# Fitting a helical minibinder to a loop-rich surface

Protein loops pose an awkward chemical problem: they can expose nonpolar side chains, which favor burial, right beside backbone groups that need hydrogen bonds once water is displaced. The site considered here, on a Barwin domain-containing protein from Tremella mesenterica, consists mostly of loops, and the candidate partner is a 64-residue minibinder. All structures and outcomes below are computed predictions of the interface, untested by experiment.

Target sequence: MELEKRIIHRGIGRFYIPGLGACGYQNGPKDYVVGIYASKFIEDRGGNCGQKVRITNVANGKTVVATTVDECQTCALDGLDISPPAFEAINDDRIGDGTLEIDWSFLPK

Starting binder sequence: EEELERAMRRAAEYFRIFLEAYRSGDDESEEELEEAARELRRIFREYSGRHPEIRSYSPREALR

Modelled complex:
């Protein structure tokens, strides 16, 4: 039974500026990276580190791929912290909002 | 309250600097980009748990 091979998370993506993340990587503001909501990061014990996600801005349907590098301790359930280039790729004319409603899923390793 | 308002004002100013340097893309702006990035990360780390709205207010204030 191959139902639910991909779980689609619906949550809030937030603009964030990466640095040294929970996965131990050093990232900067030009990297395409995300932090995932803390309960998922903790549940998987960092097993998602390095795993790519596909993110869709619900408002306009634009998508981007980014790499999981961090735990977002203050995100709501299913939320992401999204680095500037990834945020701009799906909302390049609305940076001023700071948050987006998103659908996202992990891509296969 | 007064502390939060000061933090929001500082975040908005650093957002403006960050966005101008980030979108400029020239090497002369790289030091400004890194300094603004560092300050925004510090402010977000300090306030996002207590005041999640700082990320939404700061971008709006920076664009006004």
């Amino acid at each position: 039974m191959e139902l639910e091979k991909r779980i689609i998370h619906r949550g809030i993506g937030r603009f964030y500026i990466p640095g040294l993340g929970a996965c131990g990587y050093q990232n900067g503001p030009k990297d395409y990276v995300v932090g995932i909501y803390a309960s998922k990061f903790i549940e998987d014990r960092g097993g998602n580190c390095g795993q790519k996600v596909r993110i869709t801005n619900v408002a306009n349907g634009k998508t981007v791929v980014a790499t999981t590098v961090d735990e977002c301790q203050t995100c709501a359930l299913d939320g992401l912290d999204i680095s500037p280039p990834a945020f701009e790729a799906i909302n390049d004319d609305r940076i001023g909002d700071g948050t987006l409603e998103i659908d996202w899923s992990f891509l296969p390793k | 309250e007064e502390e939060l308002e000061r933090a929001m004002r500082r975040a908005a100013e650093y957002f403006r600097i960050f966005l101008e340097a980030y979108r400029s893309g020239d090497d002369e702006s790289e030091e400004e980009l890194e300094e603004a990035a560092r300050e925004l990360r510090r402010i977000f780390r300090e306030y996002s748990g207590r005041h999640p709205e700082i990320r939404s207010y700061s971008p709006r204030e920076a664009l006004r």

Each design makes replacements in the parent sequence, the best one found so far, and is compared with it. Replaced residues always belong to the binder, and target residues are identified as such.

## Design 1

The starting binder has no reliable placement on the target, so its contacts are unknown. What does Phe18→Asp/Arg55→Lys/Arg60→Phe do?

The modelled interface deteriorates, and the starting sequence stays. Trading an aromatic ring in helix 1 for a charge may cost nonpolar packing, but neither binder is placed well enough to tell.

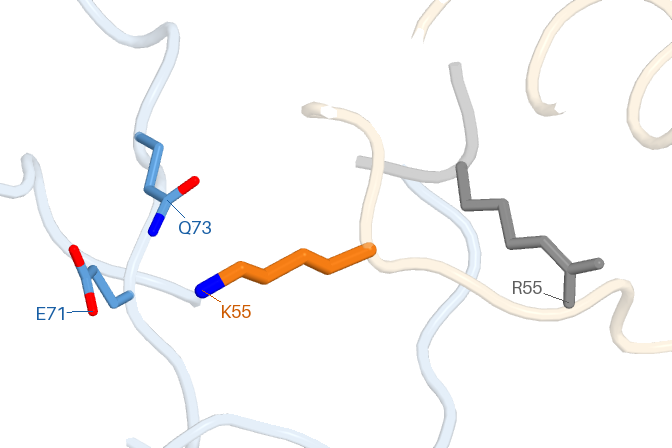
Arg55→Lys near target Glu71 and Gln73, with the old binder laid onto the new pose; close-ups show old side chains in gray, new ones in orange and target residues in blue. Throughout, dashed lines are the polar contacts of just the one model drawn; a bond that most other predictions lack is treated as absent in the text.

## Design 2

With no known contacts to go on, how does Arg38→Glu/Ser56→Ala/Pro59→Ser compare?

Predicted binding is essentially unchanged, so the parent sequence is kept. A charge reversal in helix 2 and small side chains in helix 3 still leave the binder's position uncertain.

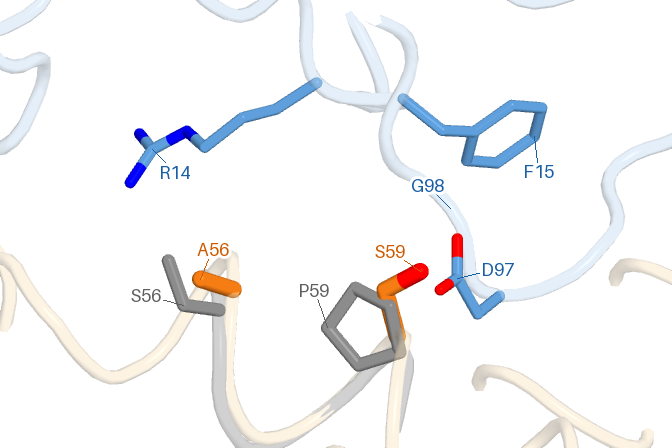
Pro59→Ser/Ser56→Ala near target Arg14, Phe15, Asp97 and Gly98, with the old binder laid onto the new pose.

## Design 3

Glu30→Asp/Arg41→Leu/Arg55→Asp makes the same unplaced binder more negative. What follows?

These replacements are predicted to weaken binding and are dropped. No dependable contacts emerge to explain why.

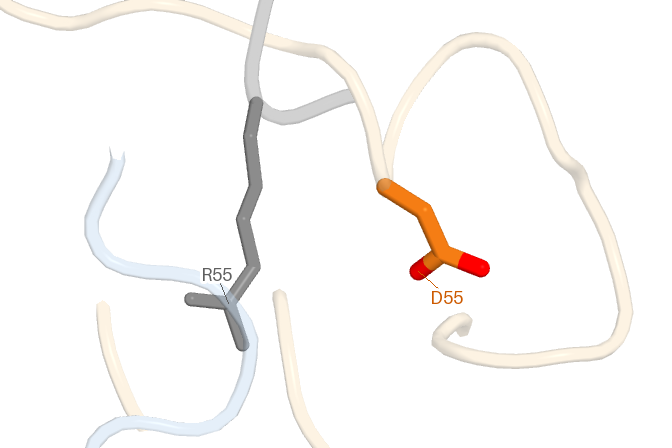
Arg55→Asp, with the old binder laid onto the new pose and no target residue near enough to draw.

## Design 4

Arg41→Lys/Ser48→Met/Arg55→Lys preserves charge, again at positions without known partners. Does it matter?

It does: the modelled interface deteriorates, and the parent sequence stands. Lysine offers fewer hydrogen-bonding options than arginine, but with the binder still unplaced, the cause remains open.

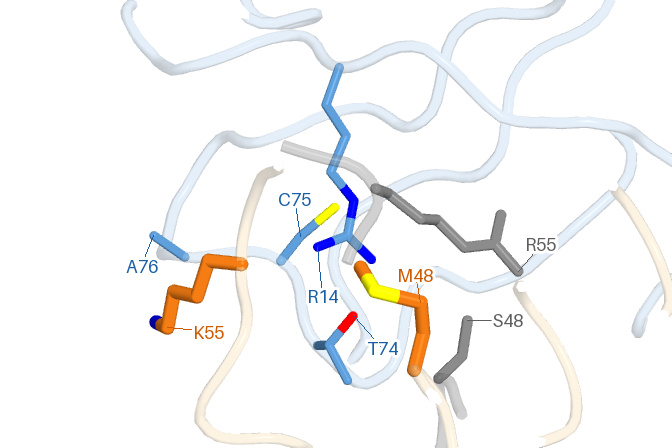
Arg55→Lys/Ser48→Met near target Arg14, Thr74, Cys75 and Ala76, with the old binder laid onto the new pose.

## Design 5

Phe15→Met/Gly49→Leu/Leu63→Gln alters each helix, at residues with no established contacts. How does it fare?

The modelled interface improves, and this design becomes the parent sequence. The binder now takes a definite position, with its Met15 against target Phe15 and its Leu49 against target Thr74, while Gln63 has no lasting partner. The nonpolar packing plausibly helps, although no single replacement can take the credit.

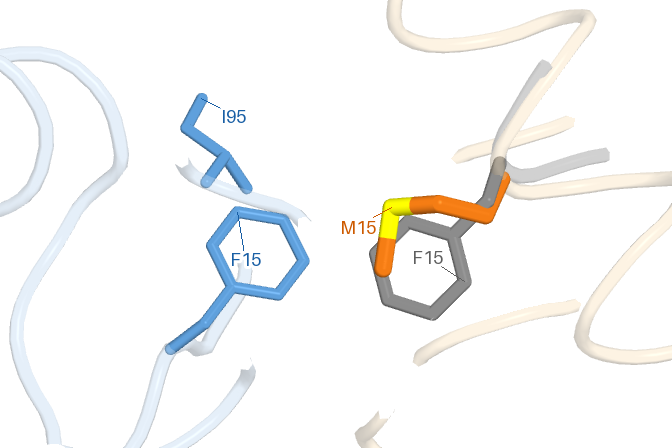
Binder Phe15→Met beside target Phe15 and Ile95.

## Design 6

Binder Tyr22 rests on target Pro29, Lys30 and Pro84 and hydrogen-bonds to target Glu88. Binder Arg23 forms a salt bridge with that glutamate and a hydrogen bond to the target's Asp93 backbone, while Phe44 meets target Phe15. What comes of Tyr22→Glu/Arg23→Trp/Phe44→Met?

Predicted binding weakens sharply, and the design is discarded. It has no reliable placement, perhaps because it removes the partners of target Glu88 and brings a like charge nearby.

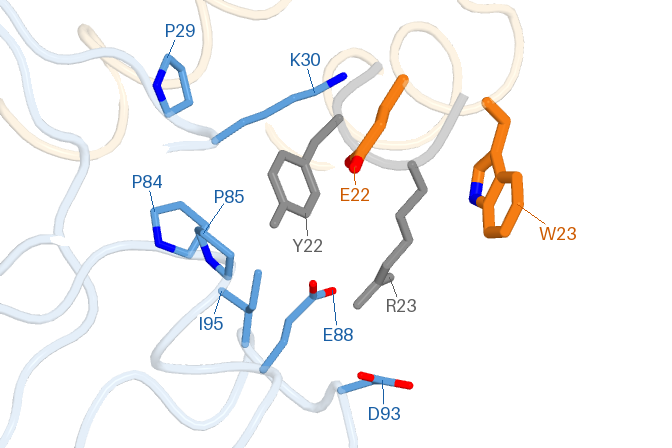
Tyr22→Glu/Arg23→Trp overlaid on the earlier pose, with target Pro29, Lys30, Pro84, Pro85, Glu88, Asp93 and Ile95.

## Design 7

Binder Phe18 nestles among target Phe15, Ile17, Pro29 and Pro84, and Leu40 touches target Ile17. Binder Arg55 lies against target Gly98 and the like-charged Arg14, and hydrogen-bonds to the target's Phe15 backbone. What is the effect of Phe18→Tyr/Leu40→Phe/Arg55→Gln?

The modelled interface deteriorates, so nothing carries forward. The binder's position becomes uncertain. A hydroxyl in nonpolar surroundings, crowding at position 40 or the shorter reach of glutamine could each contribute.

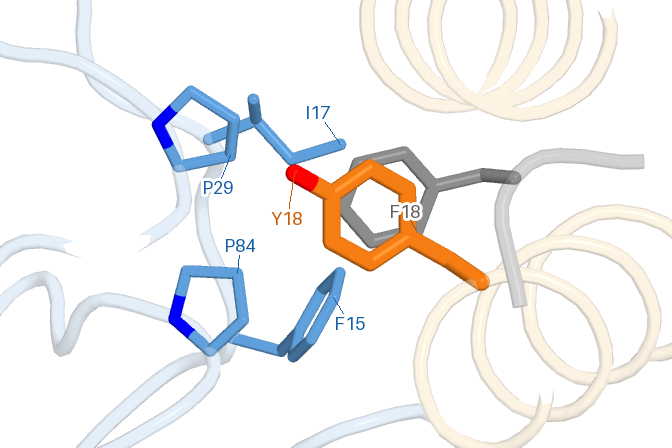
Phe18→Tyr among target Phe15, Ile17, Pro29 and Pro84.

## Design 8

Binder Ala12 has no persistent partner, Phe44 contacts target Phe15, and Leu49 contacts target Thr74. Where does Ala12→Val/Phe44→Tyr/Leu49→Gly lead?

It is predicted to weaken binding and is set aside. No trustworthy arrangement remains. Glycine removes the leucine's packing and tends to loosen helices, a possible cause that cannot be separated from the other replacements.

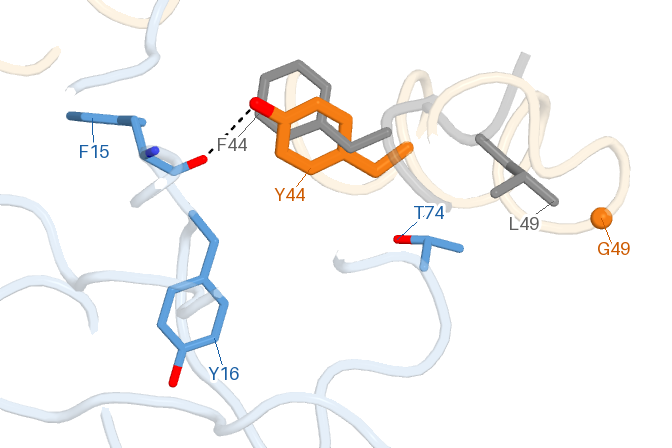
Phe44→Tyr/Leu49→Gly near target Phe15, Tyr16 and Thr74.

## Design 9

What happens with Phe18→Ala alone, at the ring that touches target Phe15, Ile17, Pro29 and Pro84?

The modelled interface deteriorates greatly, and Phe18 stays. With alanine, the binder no longer settles in a defined position. The ring probably acts as an anchor, bridging nonpolar residues from separate stretches of the target that a methyl group cannot span.

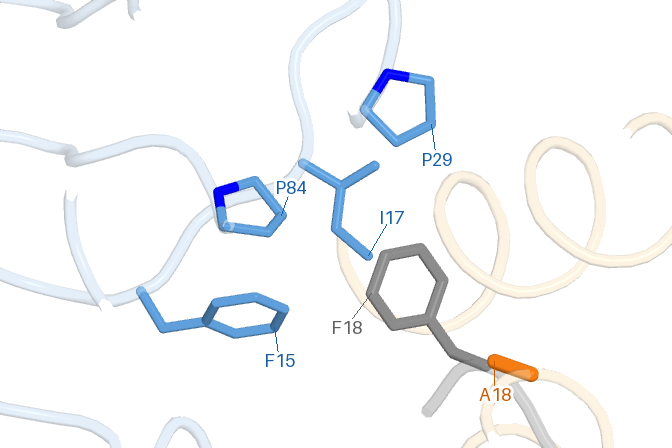
Phe18→Ala overlaid on the earlier pose, with target Phe15, Ile17, Pro29 and Pro84.

## Design 10

Binder Tyr22 contacts target Pro29, Lys30, Pro84 and Glu88; Leu33 leans on target Pro29; and Arg55 meets target Arg14, Phe15 and Gly98. How does Tyr22→Arg/Leu33→Asp/Arg55→Phe perform?

Binding is predicted to weaken greatly, leaving the parent sequence in place. The new contacts cannot be assigned. Charged groups likely make poor cover for the target's prolines, and phenylalanine's side chain cannot donate the hydrogen bond that Arg55 supplies.

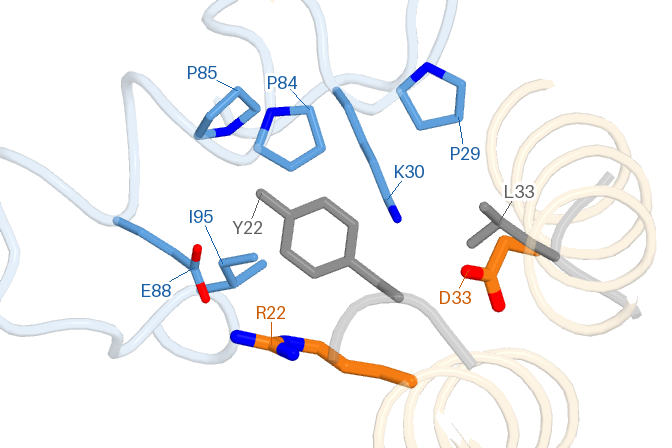
Tyr22→Arg/Leu33→Asp overlaid on the earlier pose, with target Pro29, Lys30, Pro84, Pro85, Glu88 and Ile95.

## Design 11

Binder Pro59, in helix 3, makes no sustained contact with the target. What does Pro59→Leu bring?

The modelled interface improves greatly, giving a new parent sequence. Leu59 fits against target Phe15 and Ile95. Elsewhere, binder Arg41 reaches target Pro18 and Gly19, Arg55 exchanges its packing against target Arg14 and Gly98 for a salt bridge with target Asp81, and Phe44 leaves target Phe15.

Leucine probably both covers a nonpolar patch and suits the helix. Serine here brings no gain in design 2, which hints that removing proline is not enough, although that design differs at other positions too.

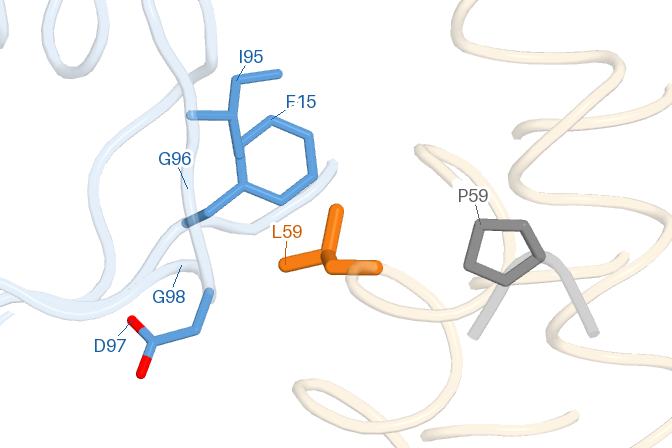
Pro59→Leu near target Phe15, Ile95, Gly96, Asp97 and Gly98, with the old binder laid onto the new pose.

## Design 12

Binder Met15 touches target Phe15, and Phe18 covers target Ile17, Pro29 and Pro84. Binder Arg55, still near target Arg14, engages the target's Asp81 and Phe15 backbone. What results from Met15→Asn/Phe18→Ala/Arg55→Lys?

Predicted binding falls steeply, and the design is dropped. It lacks a dependable placement. Phe18→Ala is damaging by itself in design 9 and may suffice here, so little can be concluded about its companions.

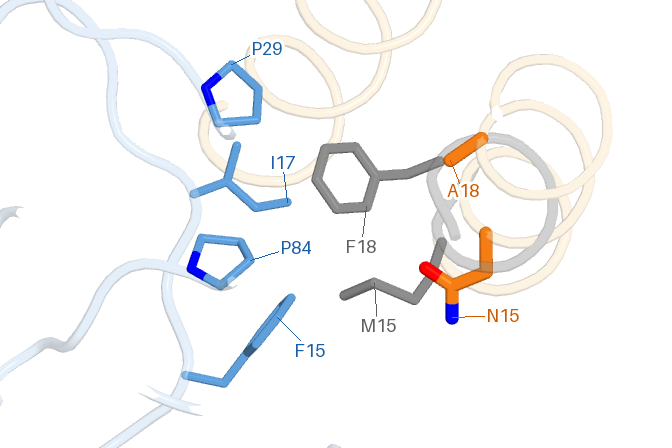
Phe18→Ala/Met15→Asn overlaid on the earlier pose, with target Phe15, Ile17, Pro29 and Pro84.

## Design 13

Binder Glu34 only grazes target Pro29, while Glu5 and Arg42 have no regular target partners. What does Glu5→Arg/Glu34→Leu/Arg42→Ala do?

It is predicted to strengthen binding, and all three replacements enter the parent sequence. Leu34 settles against target Pro29, while Arg5 and Ala42 make no lasting contact. Binder Arg41 shifts its hydrogen bonding from the backbone of target Pro18 to that of Ile17 and Leu20, and Tyr22 loses its hydrogen bond to target Glu88. Leucine against a proline ring is an appealing explanation, but the other replacements may act indirectly.

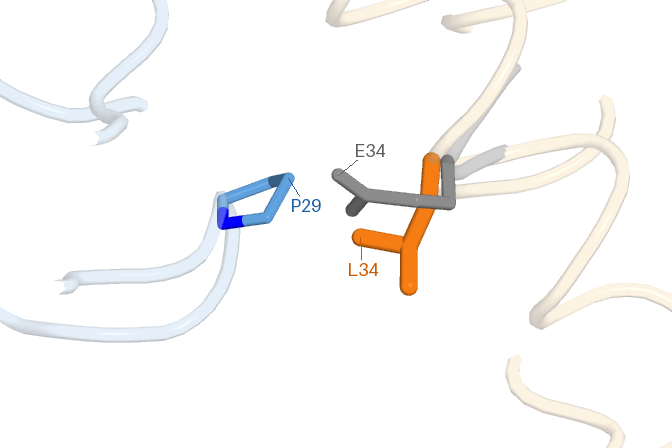
Glu34→Leu beside target Pro29.

## Design 14

Binder Phe18 sits on target Ile17, Pro29 and Pro84, Ser56 touches target Asp97, and Gln63 now hydrogen-bonds to the backbone of target Gly96. How does Phe18→Ser/Ser56→Lys/Gln63→Val compare?

The modelled interface deteriorates severely, and the parent sequence is retained. No clear binding position survives. Losing the ring is the likeliest cause, though valine also forfeits glutamine's side-chain hydrogen bonding.

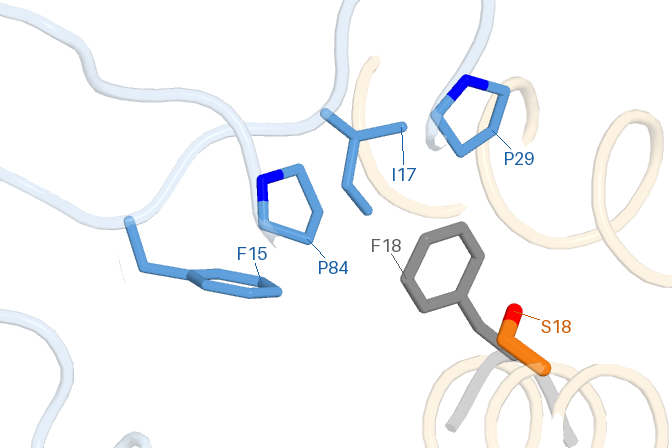
Phe18→Ser overlaid on the earlier pose, with target Phe15, Ile17, Pro29 and Pro84.

## Design 15

Binder Leu19 brushes target Phe15 and Ile95, and Leu34 covers target Pro29. Binder Arg41 runs along target Ile17, Pro18 and Gly19, hydrogen-bonding to the backbone of target Ile17 and Leu20. What follows from Leu19→Tyr/Leu34→Phe/Arg41→Glu?

A large loss of binding is predicted, so the design is not kept. Tyr19 meets target Ile95 and Phe34 stays on target Pro29, but Glu41 touches only target Gly19. Binder Leu33 and Ala37 gain contact with target Lys30 and Pro29, respectively, while Tyr22 leaves that lysine and Arg55 loses its backbone hydrogen bond. Glutamate cannot donate hydrogen bonds to backbone carbonyls, which probably accounts for part of the decline.

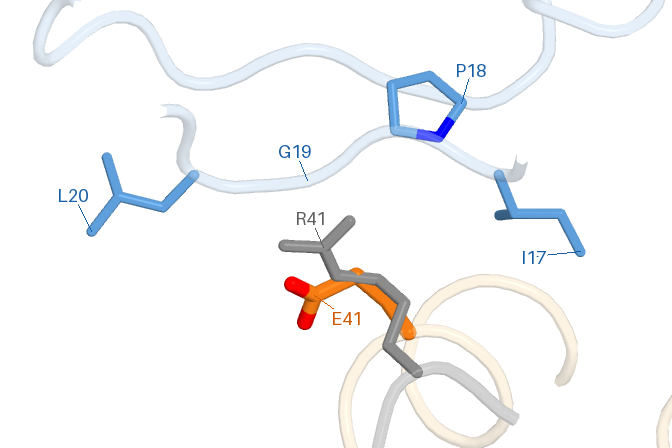
Arg41→Glu beside target Ile17, Pro18, Gly19 and Leu20.

## Design 16

Binder Phe18 contacts target Ile17, Pro29 and Pro84. Leu19 skims target Phe15 and Ile95, and Ala37 just reaches target Ile17 and Pro29. What comes of Phe18→Trp/Leu19→Ile/Ala37→Arg?

The modelled interface deteriorates sharply, and the parent sequence stands. Yet new contacts appear: Trp18 adds target Phe15, Ile19 meets target Ile95, and Arg37 lies against target Ile17 and Pro18 and hydrogen-bonds to their backbone. Binder Tyr22, Leu59 and Arg60 also gain packing. However, Met15 leaves target Phe15, and Leu33 and Leu34 leave target Pro29. The larger side chains may displace their neighbors, though the contacts alone do not explain so large a decline.

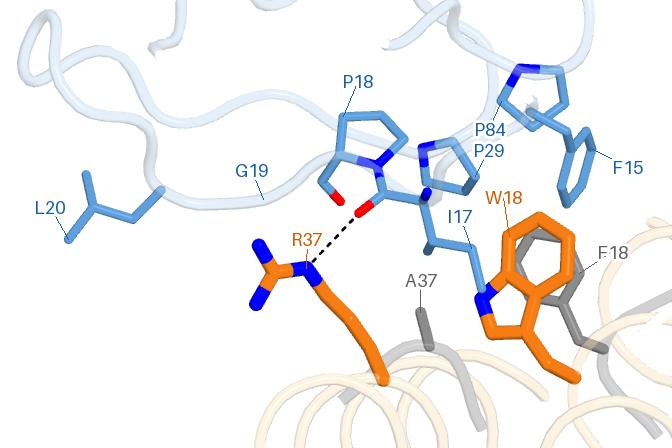
Phe18→Trp/Ala37→Arg with target Phe15, Ile17, Pro18, Gly19, Leu20, Pro29 and Pro84.

## Design 17

Binder Arg41 supplies both packing and backbone hydrogen bonds along the target loop from Ile17 to Leu20. What is the effect of Arg41→Ile alone?

It is predicted to weaken binding greatly, so arginine stays. Ile41 keeps only the packing against target Ile17. Binder Met15 gains target Ile17 and Leu59 gains target Gly98, but Arg55 loses its hydrogen bond to the target's Phe15 backbone. This loop appears to favor arginine's reach and hydrogen-bond donors, which neither isoleucine nor glutamate provides.

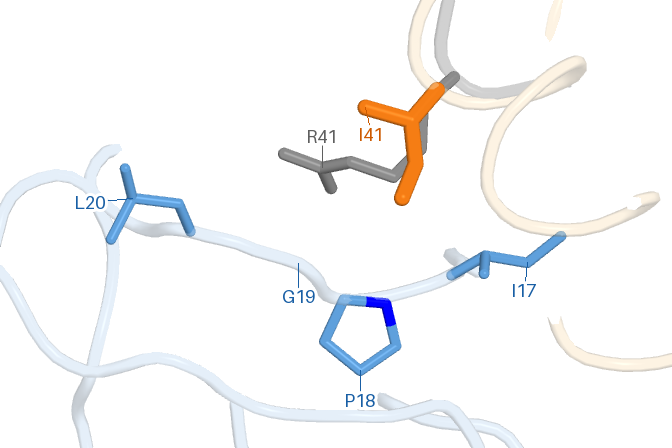
Arg41→Ile beside target Ile17, Pro18, Gly19 and Leu20.

## Design 18

Binder Tyr22 rests against target Lys30 and Pro84, Leu33 covers target Pro29, and Arg60 makes glancing contact with target Asp97. How does Tyr22→Phe/Leu33→Asn/Arg60→Lys fare?

The modelled interface deteriorates greatly, and the replacements are dropped. The binder cannot be placed with confidence. Polar asparagine beside target Pro29 is a reasonable suspect, but a role for the tyrosine hydroxyl or Arg60 cannot be excluded.

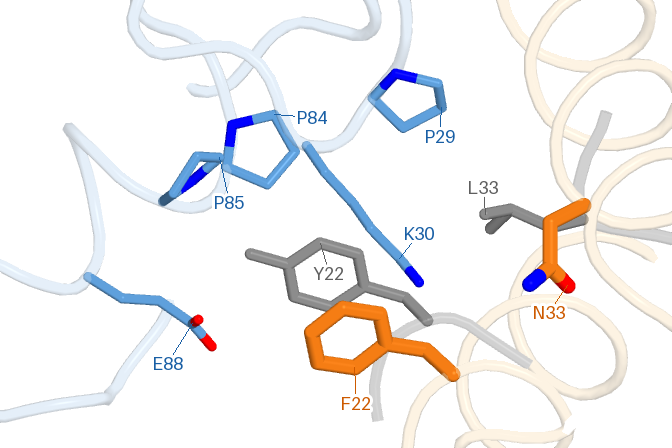
Tyr22→Phe/Leu33→Asn overlaid on the earlier pose, with target Pro29, Lys30, Pro84, Pro85 and Glu88.

## Design 19

Binder Phe18 spans target Ile17, Pro29 and Pro84, Leu33 shares target Pro29, and Leu49 now scarcely reaches target Thr74. Where does Phe18→Gln/Leu33→Val/Leu49→Glu lead?

Predicted binding is much weaker, and the parent sequence remains. There is no reliable arrangement to inspect, but polar glutamine and shorter valine probably both erode the nonpolar cover around target Pro29.

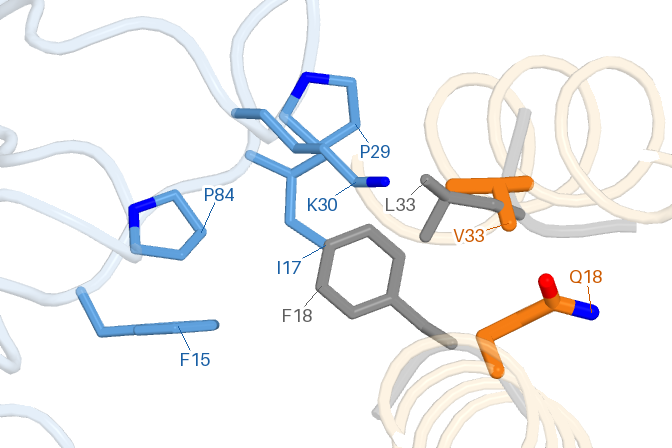
Phe18→Gln/Leu33→Val overlaid on the earlier pose, with target Phe15, Ile17, Pro29, Lys30 and Pro84.

## What the target asks of a binder

Design 13 is the best overall, with a confidently modelled interface far better than that of the starting binder. It carries Glu5→Arg/Phe15→Met/Glu34→Leu/Arg42→Ala/Gly49→Leu/Pro59→Leu/Leu63→Gln.

Final binder sequence: EEELRRAMRRAAEYMRIFLEAYRSGDDESEEELLEAARELRAIFREYSLRHPEIRSYSLREAQR

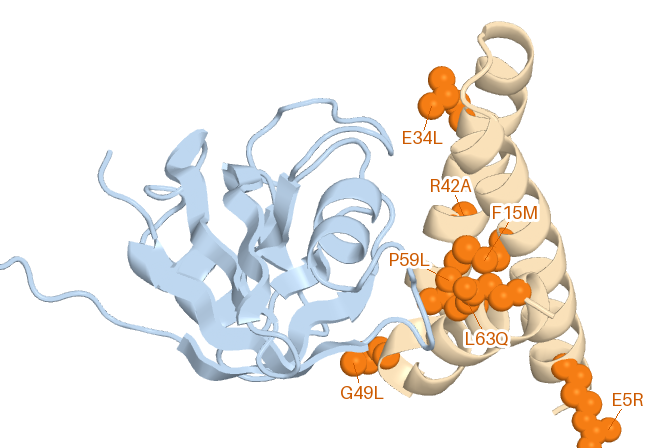
The final complex, with the target in pale blue, the binder in pale orange and side chains that differ from the start as orange spheres.

The predictions favor closely fitted nonpolar side chains over the target's exposed rings and isoleucines. The clearest evidence, from single replacements, supports binder Phe18 against target Ile17, Pro29 and Pro84, and binder Leu59 against target Phe15 and Ile95. Around them, Met15 covers target Phe15, Leu33 and Leu34 cover target Pro29, Leu40 meets target Ile17, and Tyr22 meets target Lys30 and Pro84, although their separate contributions are untested.

The predictions also favor long hydrogen-bond donors, above all binder Arg41 at the backbone of target Ile17 and Leu20. Binder Arg55 pairs with the target's Asp81 and Phe15 backbone despite the nearby target Arg14. Arg23 pairs with target Glu88, Gln63 reaches the backbone of target Gly96, and the small Ser56 sits against target Asp97.

On this evidence, avoid shrinking binder position 18 or putting an acidic or nonpolar residue at position 41. Designs with combined replacements also argue, less directly, against polar residues at positions 18 and 33, against giving up Tyr22 or Arg55, and against added bulk at positions 18 and 37 that gains contacts at the expense of existing packing.